The target is a HutD family protein from Erwinia, and the sequence shown may be one domain of it. The binder is a 73-residue minibinder.

Target sequence: MKHFFAADKLPVSPWRNGGGETREIMVWPPDSADFSWRLSIATLSQDGVFSSFPGVDRIITLVSGADVTLSSPHWQHHLQKGQPFAFAGEEQVFARLNGGVSQDFNLMTRRASHQATMILTDSAQQAPAGSSGVVYVLAGSWQVGGRVLQQSQGLWWHQHRPDFTPQHSGSLLLYAIIRCR

Starting design: MADDRATPEEKAEILFILRFAMLAAASRDPELFESAREALKRYFRRFSSGDPFIRSAEALLESFFEELRNRDR

Computed backbone of the complex, before any changes:
């Protein structure tokens, strides 16, 4: 199964507090109240807290806008564009925007059943056979099977083997693999 | 939302942000404190000034602000 997506075509869910919005890419499995893994893009427009997700591991990556300072009682992290940052979903996290609006790419996995890795790459990649994962174009363009993806477009897959090739120097891709434990 | 009492979910988020204001005051982190304070003020503007929960949250925030300003206490 393969699904192409574009950020500007995703359904938008504004937050109750008015501080941002979420664009859901997918939830796996679709029928479950409890997801095994979930992909979304969050737009942060005000300082505020992240929701807590007990039993969930998170990888977030800033994809647009100014840097964000994340604070937990136990750590502080400067979130820079294109650098994936992993943390436990139980963490109490406050986000401080260092400029206007910022967007981040969110990958969540149920800790008991799944784990993920995410990298930023400028090189051709081939996903492992039978894998699940996602790519999201951060800069330039990328050939994915028979399609060319532009900035803010991506592909997620389940039990497949896609490959990805940059079309020019300076092309950047977020690339994640989700594995069963 | 007519006549704007905070819901249980809104109360939980306010308490969560208040925790960051408290931690910032205790650790003398004025940037985190001001950020948490501004986030809370956006919430406070959305509700009736007569909501007892909001009044209590405002008073608690003010006490953390005094703690930040009064290092020797």
């Amino acid at each position: 199964m393969k699904h192409f997506f574009a950020a500007d075509k995703l359904p938008v869910s504004p937050w109750r507090n008015g501080g941002g919005e979420t664009r859901e890419i997918m939830v796996w499995p679709p029928d479950s109240a409890d997801f095994s893994w979930r992909l979304s893009i969050a737009t942060l427009s005000q300082d505020g807290v992240f929701s807590s997700f007990p039993g969930v591991d998170r990888i977030i990556t800033l994809v647009s806008g100014a840097d964000v300072t994340l604070s937990s009682p136990h750590w502080q992290h400067h979130l820079q564009k294109g650098q994936p940052f992993a943390f436990a979903g139980e963490e109490q996290v406050f986000a401080r925007l260092n400029g206007g609006v910022s967007q981040d790419f969110n990958l969540m996995t149920r800790r008991a059943s799944h784990q993920a890795t995410m990298i930023l790459t400028d090189s051709a990649q081939q996903a492992p056979a039978g894998s699940s994962g996602v790519v999201y174009v951060l800069a330039g363009s990328w050939q994915v099977g028979g399609r060319v993806l532009q900035q803010s477009q991506g592909l997620w897959w389940h039990q497949h083997r896609p490959d990805f090739t940059p079309q020019h120097s300076g092309s950047l891709l977020l690339y994640a693999i989700i594995r069963c434990r | 939302m007519a006549d704007d009492r905070a819901t249980p979910e809104e109360k939980a988020e306010i308490l969560f942000i208040l925790r960051f204001a408290m931690l910032a005051a205790a650790s003398r982190d004025p940037e985190l404190f001001e950020s948490a304070r501004e986030a809370l003020k956006r919430y406070f503007r959305r509700f009736s000034s007569g909501d007892p929960f909001i009044r209590s949250a405002e008073a608690l925030l003010e006490s953390f602000f005094e703690e930040l300003r009064n290092r020797d206490r």

Everything below, structures and outcomes alike, is computed; no assay has tested any of these designs.

## Variant 1: F20H

The edit replaces F20, in the middle of the binder's helix 1, with histidine. It is disfavored by the calculation, so the starting design remains the best so far. F20 lies against a broad patch of the target: V49, S71, S72, P73, Q92, V93 and F94. With H20 the model no longer places the binder reliably. A likely reason is that histidine is more polar than phenylalanine and suits this largely greasy contact less well.

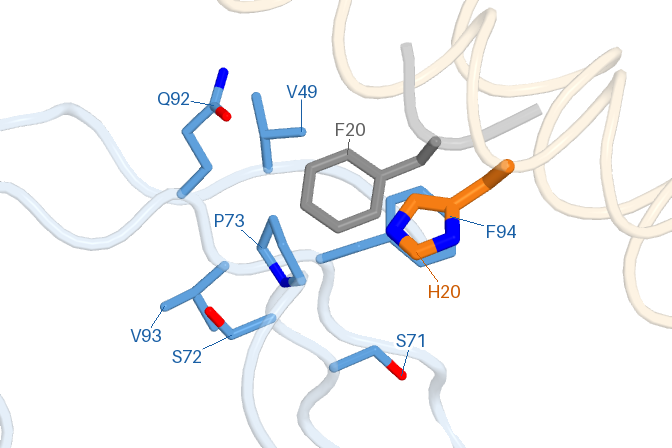
Close-up of F20H, with the old side chain in gray, the new one in orange and target residues V49, S71, S72, P73, Q92, V93 and F94 in blue. Each close-up shows one of several predicted models, with close polar atoms joined by dashes; the text counts only contacts that most of the models share.

## Variant 2: E31P

This edit puts proline at E31, at the start of the binder's helix 2. Predicted binding is essentially unchanged, and the starting design is kept. E31 forms a salt bridge with the target's R96, while P31 has only marginal contact with it. Proline carries no charge to pair with arginine, yet the loss has no visible cost here. Proline is often tolerated in the first turn of a helix, which may help.

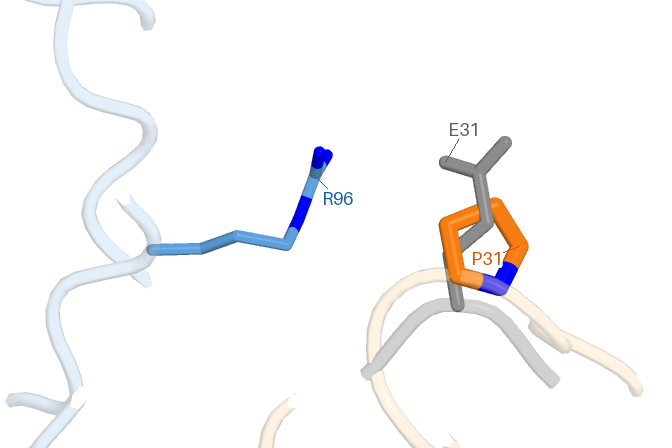
Close-up of E31P, with target residue R96.

## Variant 3: A36L

Here A36, on helix 2, becomes leucine. Predicted binding is far stronger, and the variant becomes the best design so far. A36 only grazes the target's F94, whereas L36 lies firmly against it. Elsewhere, the binder's F16 gains contact with P73 and F94, and R46 reaches N17, while E31 loses its salt bridge with R96. The larger hydrophobic side chain probably covers the aromatic F94 better than alanine can.

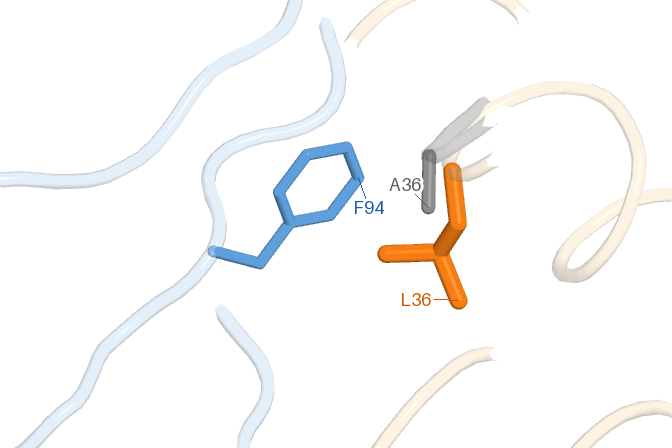
Close-up of A36L, with target residue F94.

## Variant 4: R5P

The edit changes R5, in the loop before helix 1, to proline. The predicted effect is close to nil, and the A36L design stays in place. Both R5 and P5 sit at the margin of the target's R16. Two arginines carry like charges and have little to offer each other, which may be why losing one costs nothing.

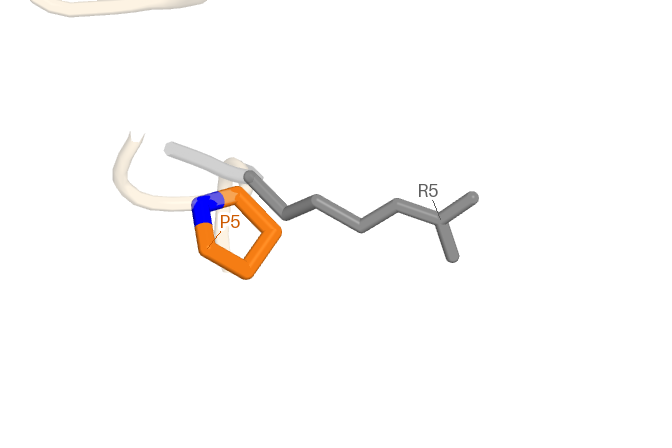
Close-up of R5P; no target residue is close enough to be drawn.

## Variant 5: D4K

Lysine replaces D4, in the same loop, reversing the charge. The variant is predicted to bind much more weakly and is not carried forward. D4 has no lasting contact with the target, and with K4 the model loses a dependable placement of the binder. The contacts do not explain so large an effect.

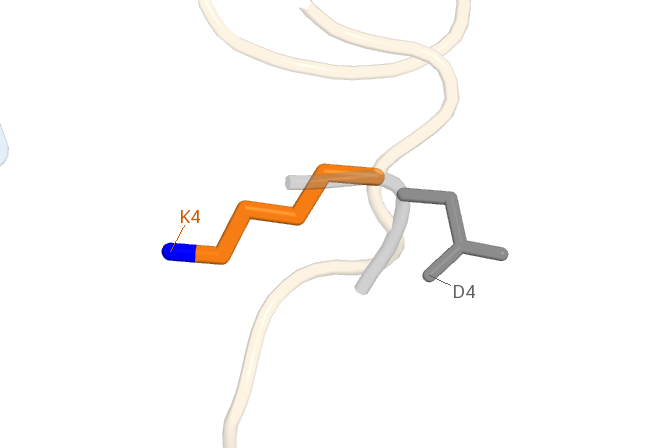
Close-up of D4K; no target residue is close enough to be drawn.

## Variant 6: L32A

This edit trims L32, on helix 2, to alanine. The calculation strongly disfavors it, and the best design so far is unchanged. In that design L32 touches the target's S71 and R96 only lightly, and with A32 the binding pose becomes unreliable. Alanine leaves much less hydrophobic surface, which may matter here, though such light contacts hardly account for the size of the loss.

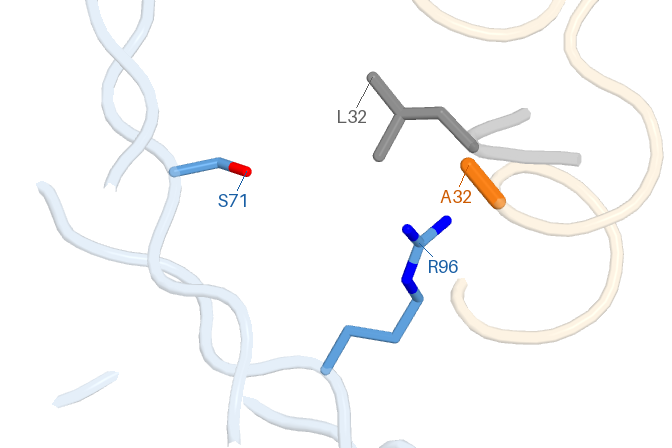
Close-up of L32A, with target residues S71 and R96.

## Variant 7: E31L

Position 31 changes again, this time from glutamate to leucine. Predicted binding is weaker, so E31 is retained. In the A36L design E31 is merely near the target's R96, without a salt bridge, and L31 is no closer. Leucine gives up a negative charge beside a positive one, a plausible cost. The neutral result for E31P, in the earlier background, leaves that reading uncertain.

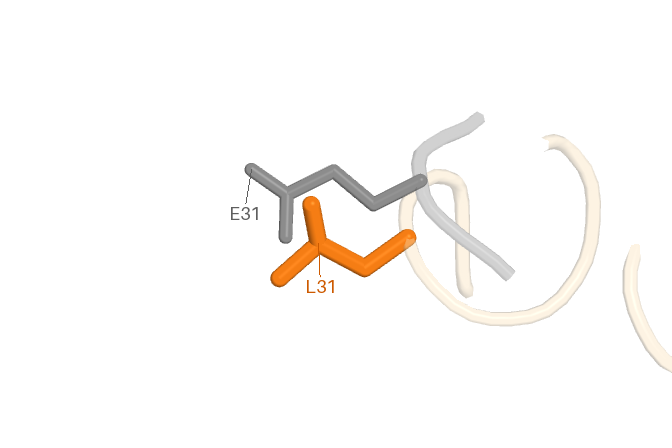
Close-up of E31L; no target residue is close enough to be drawn.

## Variant 8: E10P

Proline takes the place of E10, near the start of helix 1. The predicted effect is strongly negative, and the edit is dropped. E10 makes a salt bridge with the target's R16; P10 cannot, and the predicted pose is no longer trustworthy. Loss of the charge pair is one likely contributor, and a disturbed helix may be another.

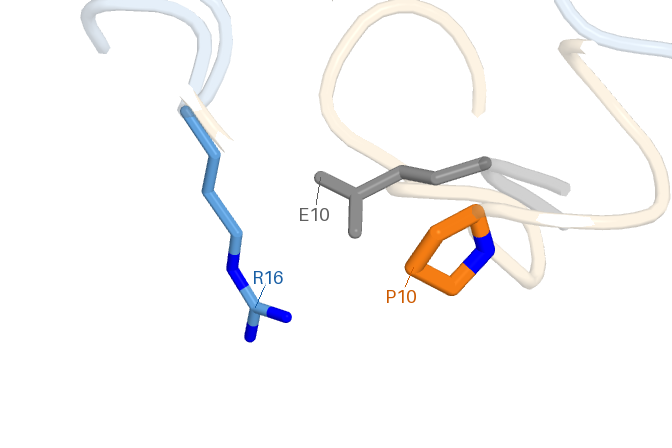
Close-up of E10P, with target residue R16.

## Variant 9: F20L

The edit returns to position 20 and replaces phenylalanine with leucine. It is favored by the calculation, and A36L plus F20L is now the best design so far. In this background F20 covers the target's S71, S72, P73 and F94, and L20 covers the same four. The binder's R19 gains contact with P73, while R42 loses a hydrogen bond to Q46 and R46 loses one to the backbone of R16. Leucine keeps the hydrophobic contact in a smaller side chain, but the contacts do not show why that is better.

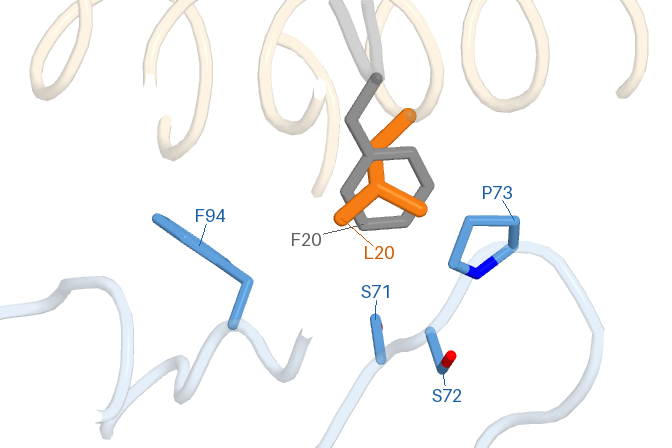
Close-up of F20L, with target residues S71, S72, P73 and F94.

## Variant 10: D3G

Glycine replaces D3, near the binder's N-terminus. Predicted binding is far weaker, and D3 stays. Neither residue has a lasting contact with the target, so the interface offers no explanation. The edit does remove a negative charge, as D4K does, but any link between the two results is a guess.

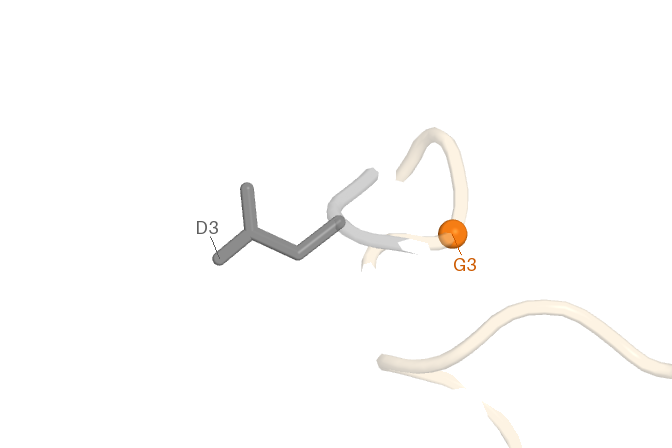
Close-up of D3G, with the old binder laid onto the new pose; no target residue is close enough to be drawn.

## Variant 11: E13Q

This edit turns E13, on helix 1, into glutamine. The calculation sees no real difference, and the best design so far stands. E13 rests against the target's V49, and Q13 touches it only slightly. The two side chains are similar in size, and the result suggests that a negative charge is not needed beside this hydrophobic residue.

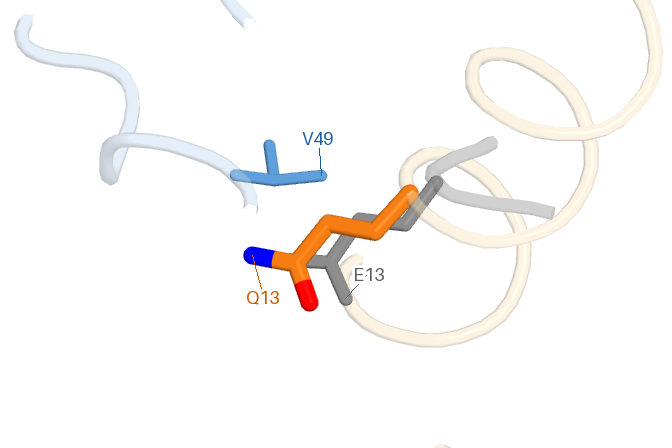
Close-up of E13Q, with target residue V49.

## Variant 12: S35P

S35, on helix 2, becomes proline. The variant is predicted to bind much more weakly and is set aside. S35 hydrogen-bonds to the target's D47 and lies against R96. With P35 the model finds no reliable pose. Proline's side chain has no hydroxyl to replace that hydrogen bond, which probably contributes to the loss.

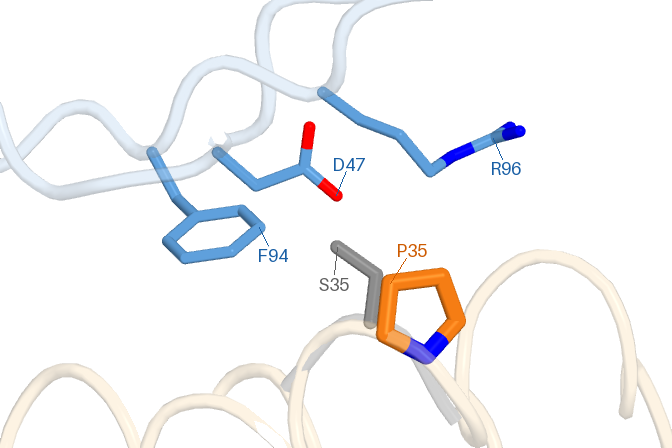
Close-up of S35P, with the variant laid onto the earlier design's pose and target residues D47, F94 and R96.

## Variant 13: L20M

Methionine now replaces L20. The edit is disfavored by the calculation, and leucine is kept. L20 sits on the target's S71, S72, P73 and F94; M20 instead meets P11 and I25, because the whole binder adopts a different pose. Methionine is also hydrophobic but more flexible, so greasiness alone does not seem to secure the original placement.

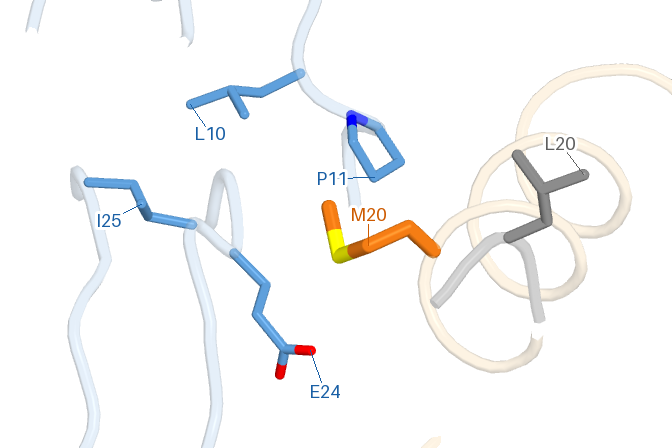
Close-up of L20M, with the old binder laid onto the new pose and target residues L10, P11, E24 and I25.

## Variant 14: L20I

The same leucine is changed to isoleucine. Predicted binding is much weaker, and L20 remains. I20 still touches the target's S72 and P73 but loses S71 and F94. Isoleucine matches leucine in size and polarity, so the difference in branching is the likely reason it covers less of the patch.

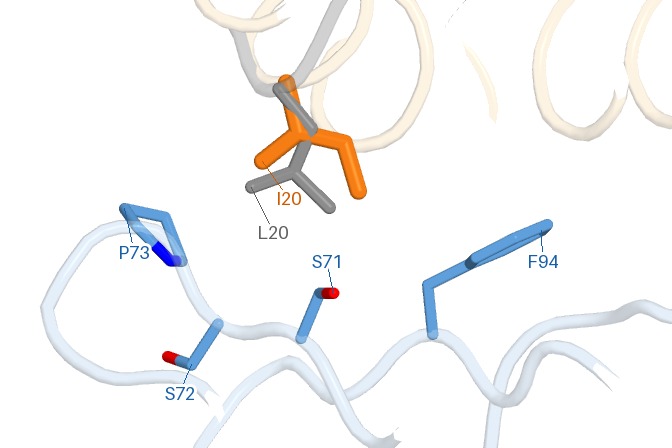
Close-up of L20I, with target residues S71, S72, P73 and F94.

## Variant 15: T7I

The edit changes T7, in the loop just before helix 1, to isoleucine. The predicted effect is positive, and the variant becomes the best design so far. Neither T7 nor I7 has a lasting contact with the target, although the binder's pose shifts. The contacts leave the gain unexplained.

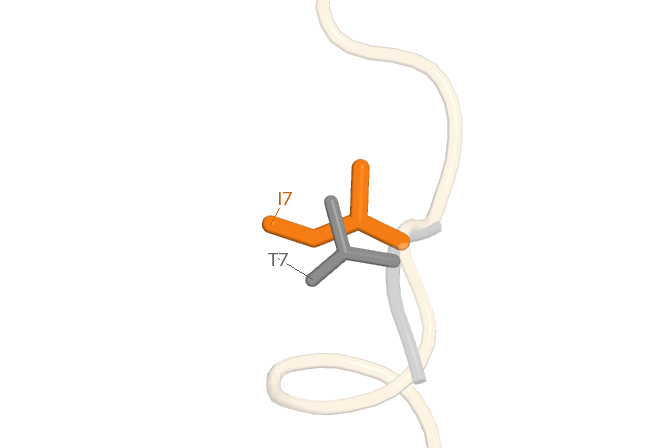
Close-up of T7I; no target residue is close enough to be drawn.

## The final design

The overall best design carries A36L, F20L and T7I, and is predicted to bind far more tightly than the starting design.

Final design: MADDRAIPEEKAEILFILRLAMLAAASRDPELFESLREALKRYFRRFSSGDPFIRSAEALLESFFEELRNRDR

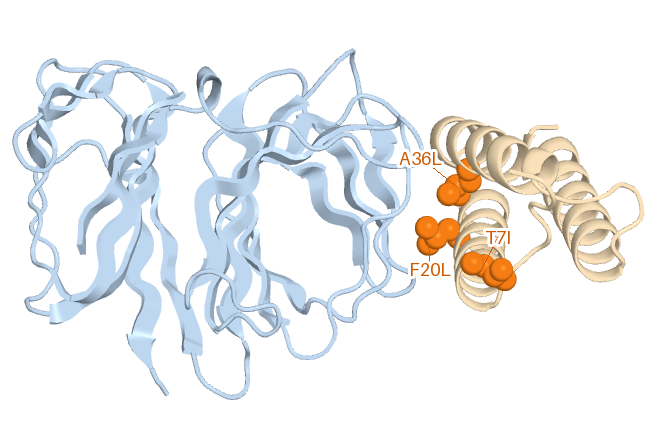
The whole final complex, with the target in pale blue, the binder in pale orange and the side chains that differ from the start as orange spheres.

## What this target wants from a binder

The predictions favor a two-helix face with a hydrophobic center around the target's P73 and F94. Position 36 calls for a side chain larger than alanine, and leucine serves well. Position 20 is exacting: leucine is preferred to phenylalanine, methionine and isoleucine, and histidine also fails in place of phenylalanine. L32 is best left whole. F16, I17, L23 and A39 also line this face in the final model, but no edit tests them.

Around the center, polar and charged groups matter. S35 should keep its hydrogen bond to D47. Glutamate is the safer choice at position 31, facing R96, though proline there was neutral in the starting design. E10, which can pair with R16, should not become proline. Position 13 accepts glutamine as well as glutamate. R42 reaches Q46 and the backbone of D47, but is untested.

The loop before helix 1 deserves care despite its lack of lasting contacts. The predictions favor keeping D3 and D4 and placing isoleucine at position 7, while position 5 tolerates proline. Above all, they advise against proline at positions 10 and 35, polar or poorly fitting side chains at position 20, and charge reversal at position 4.